# Designing a minibinder against a PemK-like protein

A cysteine, flanked by a glycine and an isoleucine, is the landmark of this site on a PemK-like protein from Bacteroidota. The site also offers two tyrosines and a positively charged stretch.

Target sequence: MFTPGNILYFTPFYFKNGAASKNKYFIVLKDIDGQLILASLPTSKIYLPHRVPEDHGCVEVPEGCINCYLFVRDRIIGKNGFTFPVLTAIYGQEIDMYDKHVIQDQYPLENVHYKVLDCLLPNELDEVLYCLRNSSSVKRKYKKIL

Starting minibinder, 92 residues: MTLEEVFEEFDRVFEGKEELTKEDRERIRELRKEALRLLREAKGDNGPVEFLLDLIENNDVSEEDFDLKWAKALFINFKYAYRVLKGEIILN

Predicted starting complex, target first:
């Protein structure tokens, strides 16, 4: 099920560019006439300047034109109590668009090809969208429709 | 091209512009590809630089009609990565 706010986990995800497949978290940001706007989440350590506080929410590093939305460790963000066990981020550069039919054909079975782990609380999704709409890192075409 | 030459070419593309043309965007795509190549060759085992380059590379622009603001942000992303590579900026 691919609805706005869903937290998805693919096992594995096959990348458009042919890179090696791997397990991957996504958050569904929007569905516009069958075009899904997804945010992928880094699987590696995130890096921020030392003096940037690791506080929940939108972060700007203007000297590098880096914008991200931080999910702090153990904060409940999902309707069913989901948390991330480590500091996790959505970066504006990690937003992409996927055809829903293509995704459903490639990953047809929930709990086999992917899992729906939870759905973001409505206020959390709103905060994520607000952050990305104001990001210098997000492509104009996404800013117009987020 | 050297990285410095790539950065100079970015500056030339942006000079005096209010909007990008289709030709400008194609040139920026070429410069992005070259900057990624040069920085990945130079980074060695620099985890923070690798992270920054992965962010840039994951943002596919092959079919994107990006605007001037976004392209300038891309250029700043590359300059920032280079400053991290040189040890001028420390990431944790």
């Amino acid at each position: 099920m691919f609805t706005p706010g869903n937290i998805l986990y693919f096992t594995p995800f096959y990348f458009k560019n042919g890179a090696a497949s791997k397990n991957k978290y996504f958050i569904v940001l929007k569905d516009i006439d069958g075009q899904l706007i997804l945010a992928s989440l880094p699987t590696s350590k995130i890096y921020l300047p030392h003096r940037v506080p690791e506080d929940h929410g939108c972060v700007e590093v203007p000297e590098g034109c880096i914008n991200c939305y931080l999910f702090v460790r153990d904060r409940i963000i999902g309707k069913n109590g989901f948390t991330f066990p480590v500091l996790t981020a959505i970066y504006g550069q990690e937003i992409d668009m996927y055809d829903k039919h293509v995704i459903q054909d490639q990953y047809p079975l929930e709990n086999v090809h992917y899992k729906v782990l939870d759905c973001l609380l409505p206020n959390e999704l709103d905060e994520v969208l607000y952050c990305l709409r104001n990001s210098s890192s997000v492509k104009r075409k996404y800013k117009k429709i987020l | 091209m050297t990285l410095e030459e790539v950065f100079e070419e970015f500056d030339r593309v942006f000079e005096g512009k209010e909007e990008l043309t289709k030709e400008d965007r194609e040139r920026i795509r070429e410069l992005r590809k070259e900057a990624l190549r040069l920085l990945r060759e130079a980074k060695g085992d620099n985890g923070p630089v690798e992270f920054l380059l992965d962010l840039i590379e994951n943002n596919d622009v092959s079919e994107e009609d990006f605007d001037l603001k976004w392209a300038k942000a891309l250029f700043i992303n590359f300059k920032y990565a280079y400053r991290v590579l040189k040890g001028e900026i420390i990431l944790n």

Every structure here is predicted, and every effect on binding is judged by computation rather than measured. Each step makes substitutions in the current lead, the best binder so far, and only improvements are carried forward.

## The binder's third and fourth helices

Q: Binder Pro48 touches target Tyr47, and binder Phe51 touches target Ile46, Tyr47 and Tyr91. After changing proline 48 to alanine and phenylalanine 51 to tryptophan, how well does it bind?

A: Less well, the prediction says. Ala48 keeps its contact, but Trp51 loses target Ile46, and binder Asn58 loses its hydrogen bond to target Glu94. Neither substitution can be blamed alone.

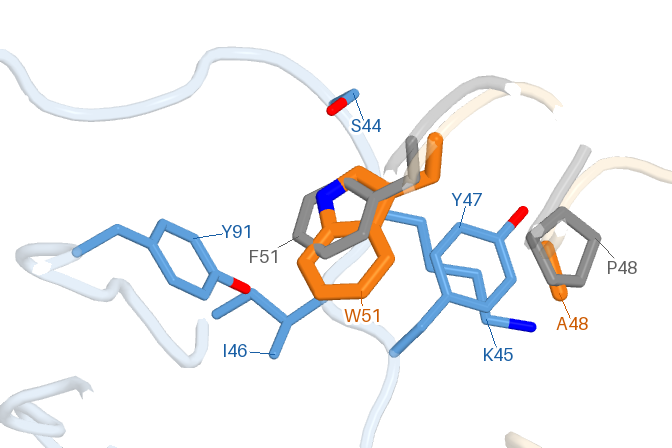
Proline 48 to alanine and phenylalanine 51 to tryptophan (old gray, new orange), with target Ile46, Tyr47 and Tyr91 in blue. Only one of the repeated predictions is pictured each time, with dashes for its possible hydrogen bonds; some don't hold up in repeat predictions, and the text doesn't count them.

Q: Binder Asn77 hydrogen-bonds to target Gln93 and the backbone of Gly64 and Cys65. Can asparagine 77 to aspartate out-bind the current lead?

A: No, it is predicted to fall short. Asp77 merely rests against target Cys65, probably because a carboxylate cannot donate hydrogen bonds as an amide does.

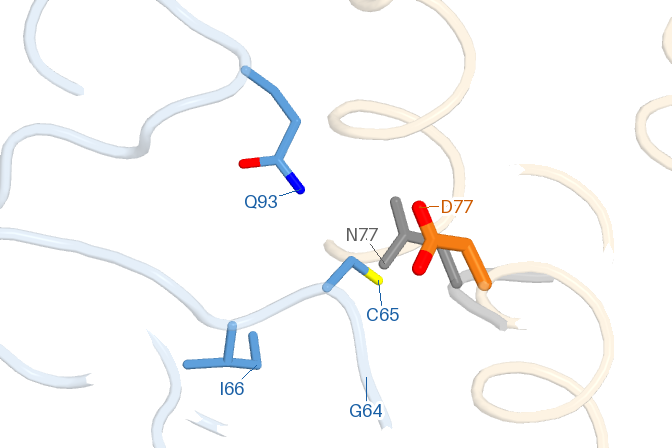
Asparagine 77 to aspartate, with target Gly64, Cys65 and Gln93.

Q: Binder Leu55 lies against target Tyr91 and Glu94. Is leucine 55 to isoleucine beneficial, detrimental or neutral?

A: Detrimental, as modelled. Ile55 trades target Glu94 for Gln93, which does not clearly explain the decline.

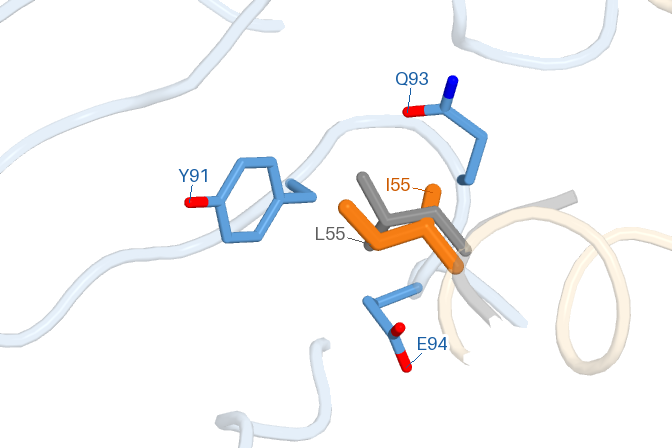
Leucine 55 to isoleucine, with target Tyr91, Gln93 and Glu94.

Q: Does proline 48 to isoleucine, at the contact with target Tyr47, reduce affinity?

A: Yes, predicted affinity drops sharply, and no reliable bound arrangement emerges. A bulky, branched side chain may not fit here.

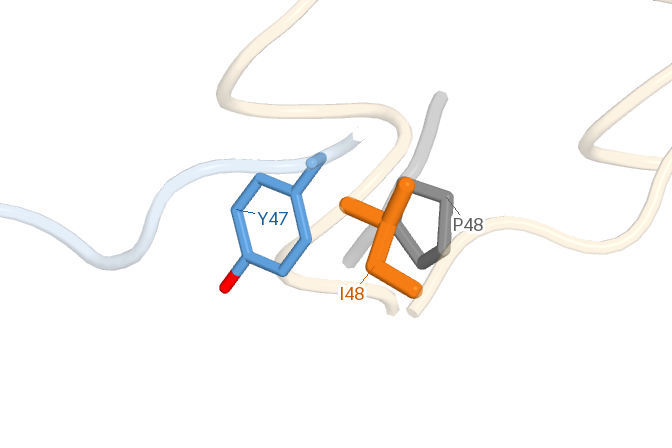
Proline 48 to isoleucine, with target Tyr47.

Q: Binder Leu55 meets target Tyr91 and Glu94, while binder Tyr80 covers target Glu63, Gly64 and Ile66. After leucine 55 to phenylalanine and tyrosine 80 to leucine, how well does it bind?

A: Far less well in the model, which cannot place the binder confidently. Crowding at 55 or losing the ring at 80 could be responsible.

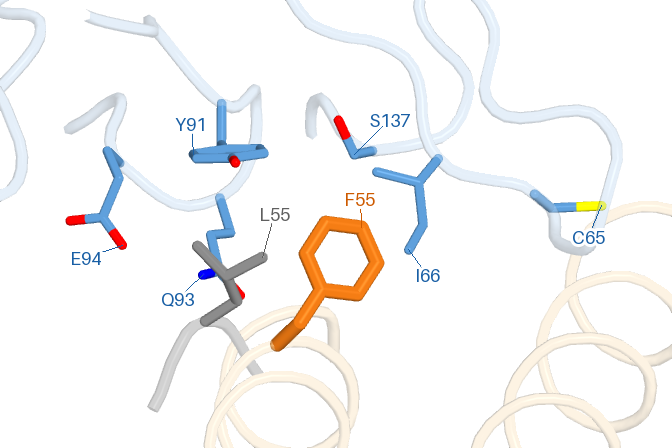
Leucine 55 to phenylalanine, with target Ile66, Tyr91 and Glu94.

Q: Binder Ala73 touches target Cys65, and binder Ile76 touches target Gly64 and Cys65. Can alanine 73 to asparagine with isoleucine 76 to tryptophan out-bind the current lead?

A: No, predicted binding falls far short, and the docking is uncertain. Two larger side chains may hold the helix away from the target.

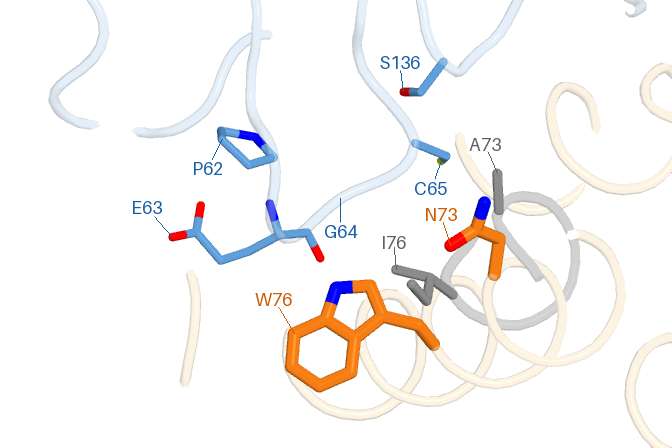
Alanine 73 to asparagine and isoleucine 76 to tryptophan, with target Gly64 and Cys65.

## The connecting loop and its flanking helices

Q: Binder Asn59 touches target Gln93 and hydrogen-bonds to target Lys139. Which label fits asparagine 59 to glutamine: beneficial, detrimental or neutral?

A: Beneficial, by prediction, so Gln59 joins the current lead. It keeps the Gln93 contact but loses the hydrogen bond, leaving the gain unexplained.

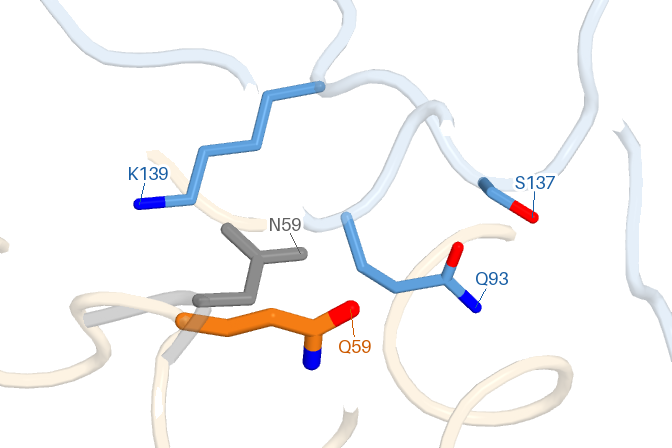
Asparagine 59 to glutamine, with target Gln93 and Lys139.

Q: Binder Ile76 and Asn77 both engage target Gly64 and Cys65, and Asn77 also bonds to target Gln93. Does isoleucine 76 to leucine with asparagine 77 to serine reduce affinity?

A: Yes, computed affinity decreases. Leu76 touches only target Cys65, and Ser77 bonds only to the backbone of target Gly64. Serine may be too short to rebuild the network, though its effect is not isolated.

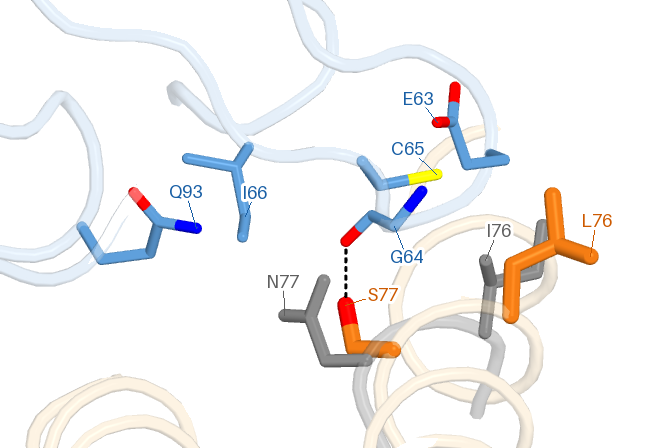
Isoleucine 76 to leucine and asparagine 77 to serine, with target Gly64, Cys65 and Gln93.

Q: The binder's own Glu63 forms a salt bridge with target Lys141. After glutamate 63 to aspartate, how well does it bind?

A: Better, the model suggests, and Asp63 is kept. It bridges both target Lys139 and Lys141, so the shorter side chain probably positions its charge better. Binder Asp67 also gains a hydrogen bond to the backbone of target Arg140.

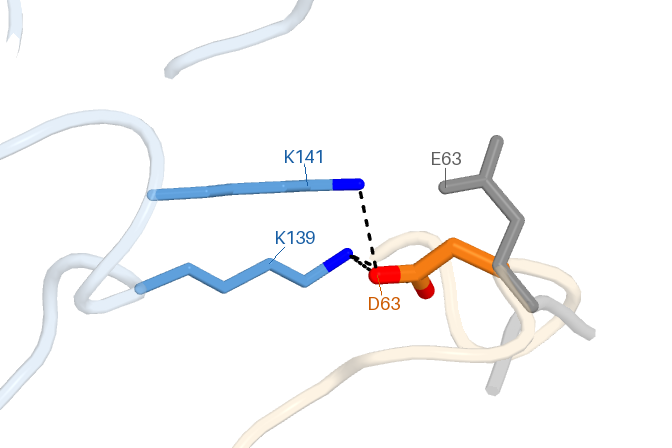
Glutamate 63 to aspartate, with target Lys139 and Lys141.

Q: Binder Phe51 sits against target Ile46, Tyr47 and Tyr91, while binder Ser62 has no lasting target contact. Can phenylalanine 51 to tryptophan with serine 62 to aspartate out-bind the current lead?

A: Yes, it is predicted to, and both are carried forward. Trp51 keeps those contacts, reaches target Ile66 and hydrogen-bonds to Tyr91, while Asp62 finds no steady partner. The larger ring and its NH may help, as may extra negative charge in the loop. Since Trp51 also features in the unfavorable first step, it cannot take sole credit.

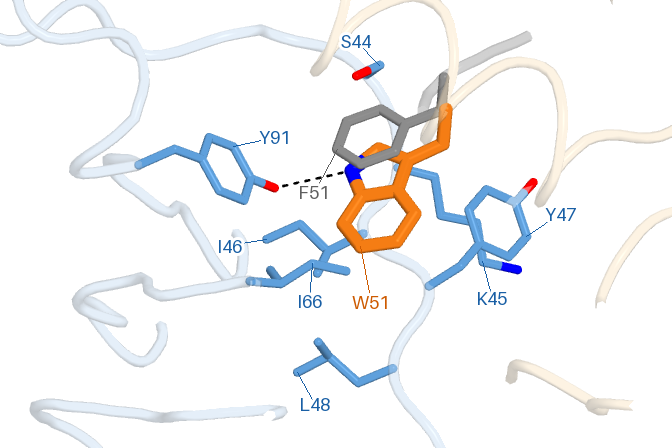
Phenylalanine 51 to tryptophan, with target Ile46, Tyr47, Ile66 and Tyr91.

## The binder's tail and helical face

Q: Binder Ile76 touches target Gly64 and Cys65, and binder Leu91 nestles against target Tyr47, Leu48 and Pro49. Is isoleucine 76 to valine with leucine 91 to lysine beneficial, detrimental or neutral?

A: Strongly detrimental in the prediction. Val76 keeps both contacts, but Lys91 only grazes target His50. Losing the tail's hydrophobic anchor is the likelier cause.

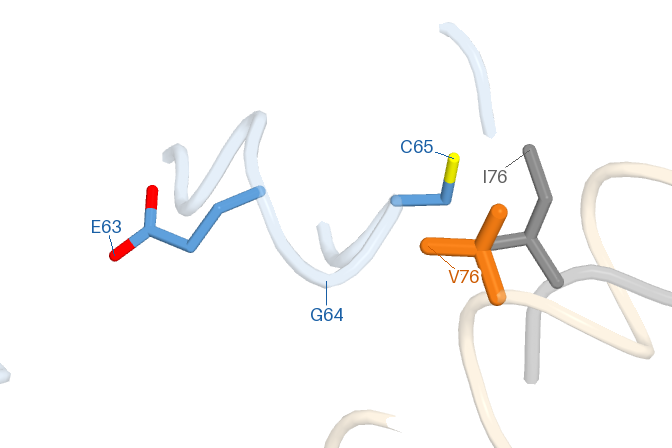
Isoleucine 76 to valine, with target Gly64 and Cys65.

Q: Binder Pro48 still rests on target Tyr47. Does proline 48 to alanine alone reduce affinity?

A: No, predicted affinity seems steady, and Pro48 stays. Alanine, also small, keeps the contact. Ala48 with Trp51 fares worse in the first step, so the surrounding sequence may matter.

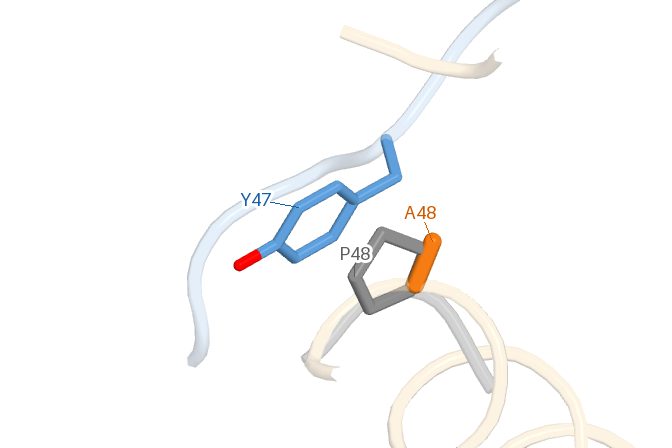
Proline 48 to alanine, with target Tyr47.

Q: Binder Gln59 leans on target Gln93. After glutamine 59 to serine, how well does it bind?

A: About as well, by prediction, so Gln59 remains. Ser59 hydrogen-bonds to the same partner, perhaps offsetting the lost packing.

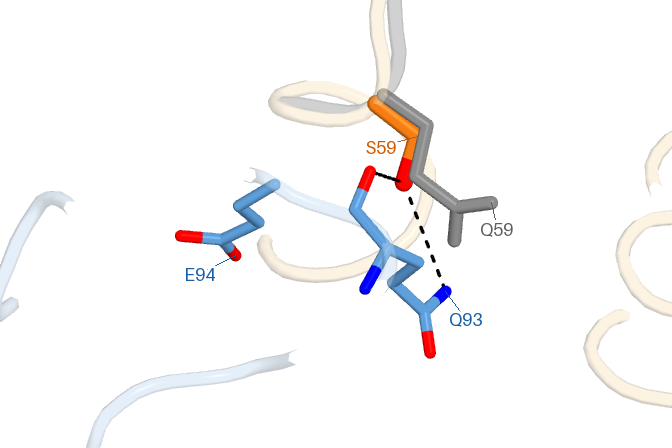
Glutamine 59 to serine, with target Gln93 and Glu94.

Q: Binder Leu55 now touches target Ile66, Tyr91, Gln93 and Glu94. Can leucine 55 to isoleucine out-bind the current lead in this setting?

A: No, it ties in the model, and leucine stays. Ile55 keeps only target Tyr91 and Gln93, but binder Trp51 reaches target Leu48 and binder Leu52 reaches target Ile66. These neighbors may supply compensation missing from the third step.

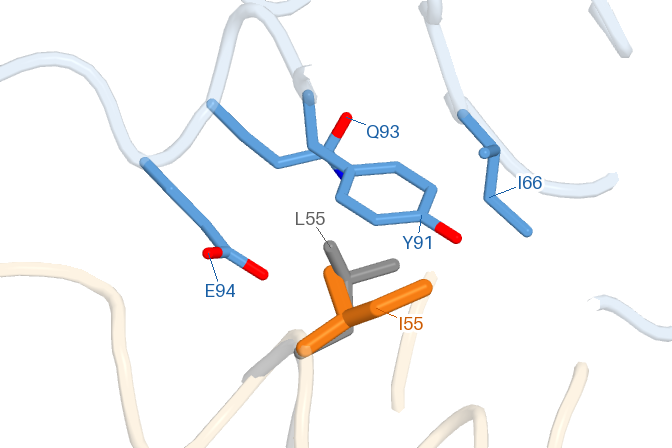
Leucine 55 to isoleucine, with target Ile66, Tyr91, Gln93 and Glu94.

Q: Binder Asn92 pairs backbone to backbone with target Leu48, and both touches and hydrogen-bonds to target His50. Is asparagine 92 to histidine beneficial, detrimental or neutral?

A: Neutral, as computed, so Asn92 is retained. His92 loses only the hydrogen bond to His50, suggesting that this bond is dispensable.

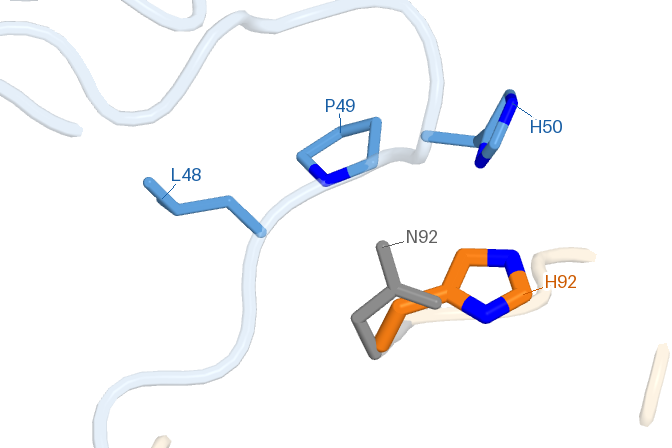
Asparagine 92 to histidine, with target Leu48 and His50.

Q: Binder Asp67 bonds to the backbone of target Arg140, while binder Asn92 holds target Leu48 and His50. Does aspartate 67 to serine with asparagine 92 to proline reduce affinity?

A: Yes, predicted affinity falls steeply. Ser67 has no steady target partner. Pro92 touches target Pro49 and His50 but loses the Leu48 pairing, plausibly because proline lacks a backbone NH. Either loss could matter.

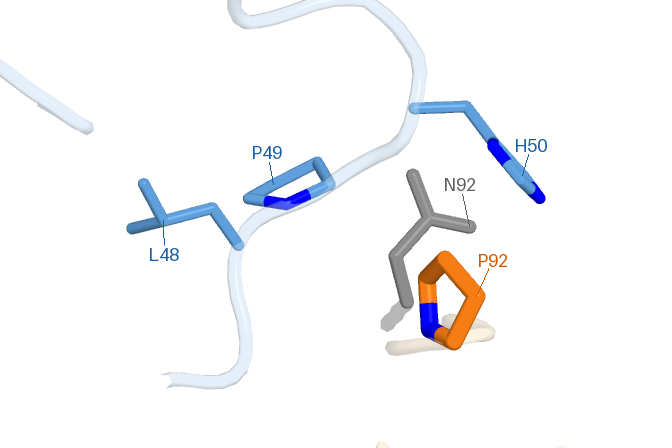
Asparagine 92 to proline, with target Leu48, Pro49 and His50.

Q: Binder Ile76 lies over target Gly64 and Cys65. After isoleucine 76 to glutamate, how well does it bind?

A: It is expected to bind about as well, and Ile76 stays. Glu76 keeps only the Cys65 contact, perhaps turning its charge toward water.

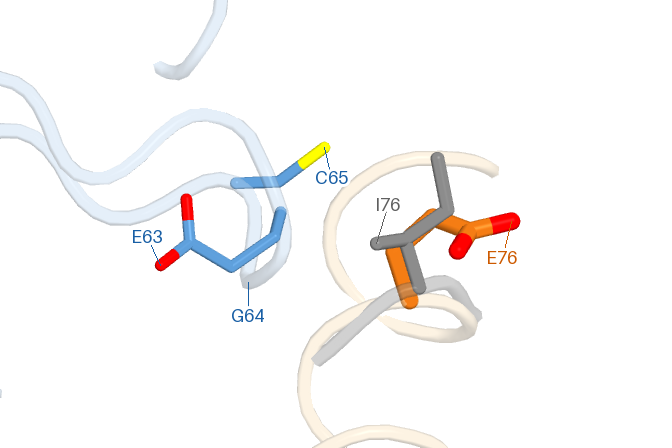
Isoleucine 76 to glutamate, with target Glu63, Gly64 and Cys65.

## The whole interface

The best design carries Trp51, Gln59, Asp62 and Asp63. It is predicted to bind far better than the start, with a confidently modelled interface.

Final sequence: MTLEEVFEEFDRVFEGKEELTKEDRERIRELRKEALRLLREAKGDNGPVEWLLDLIENQDVDDEDFDLKWAKALFINFKYAYRVLKGEIILN

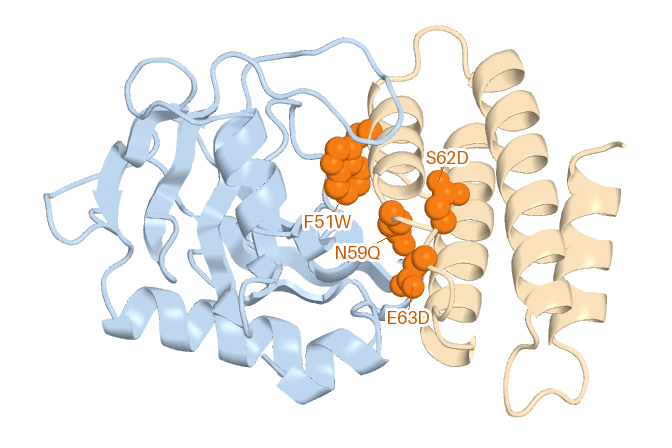
The final complex, with the target pale blue, the binder pale orange and the substituted side chains as orange spheres.

Around target Tyr47 and Tyr91, the predictions favor hydrophobic binder residues: proline or alanine at 48, an aromatic at 51 (tryptophan when accompanied by Asp62), and leucine at 55 and 91. Against the backbone of target Gly64 and Cys65, they favor the amide of binder Asn77. Target Lys139, Arg140 and Lys141 suit an acidic binder loop, especially Asp63. Binder position 92 appears to need a backbone that can pair with target Leu48, while 59 accepts glutamine or serine and 76 tolerates glutamate.

The predictions disfavor isoleucine at binder position 48 and aspartate at 77. On evidence from paired substitutions only, they also caution against added bulk at 55, 73 and 76, serine at 67 or 77, leucine at 80, lysine at 91 and proline at 92.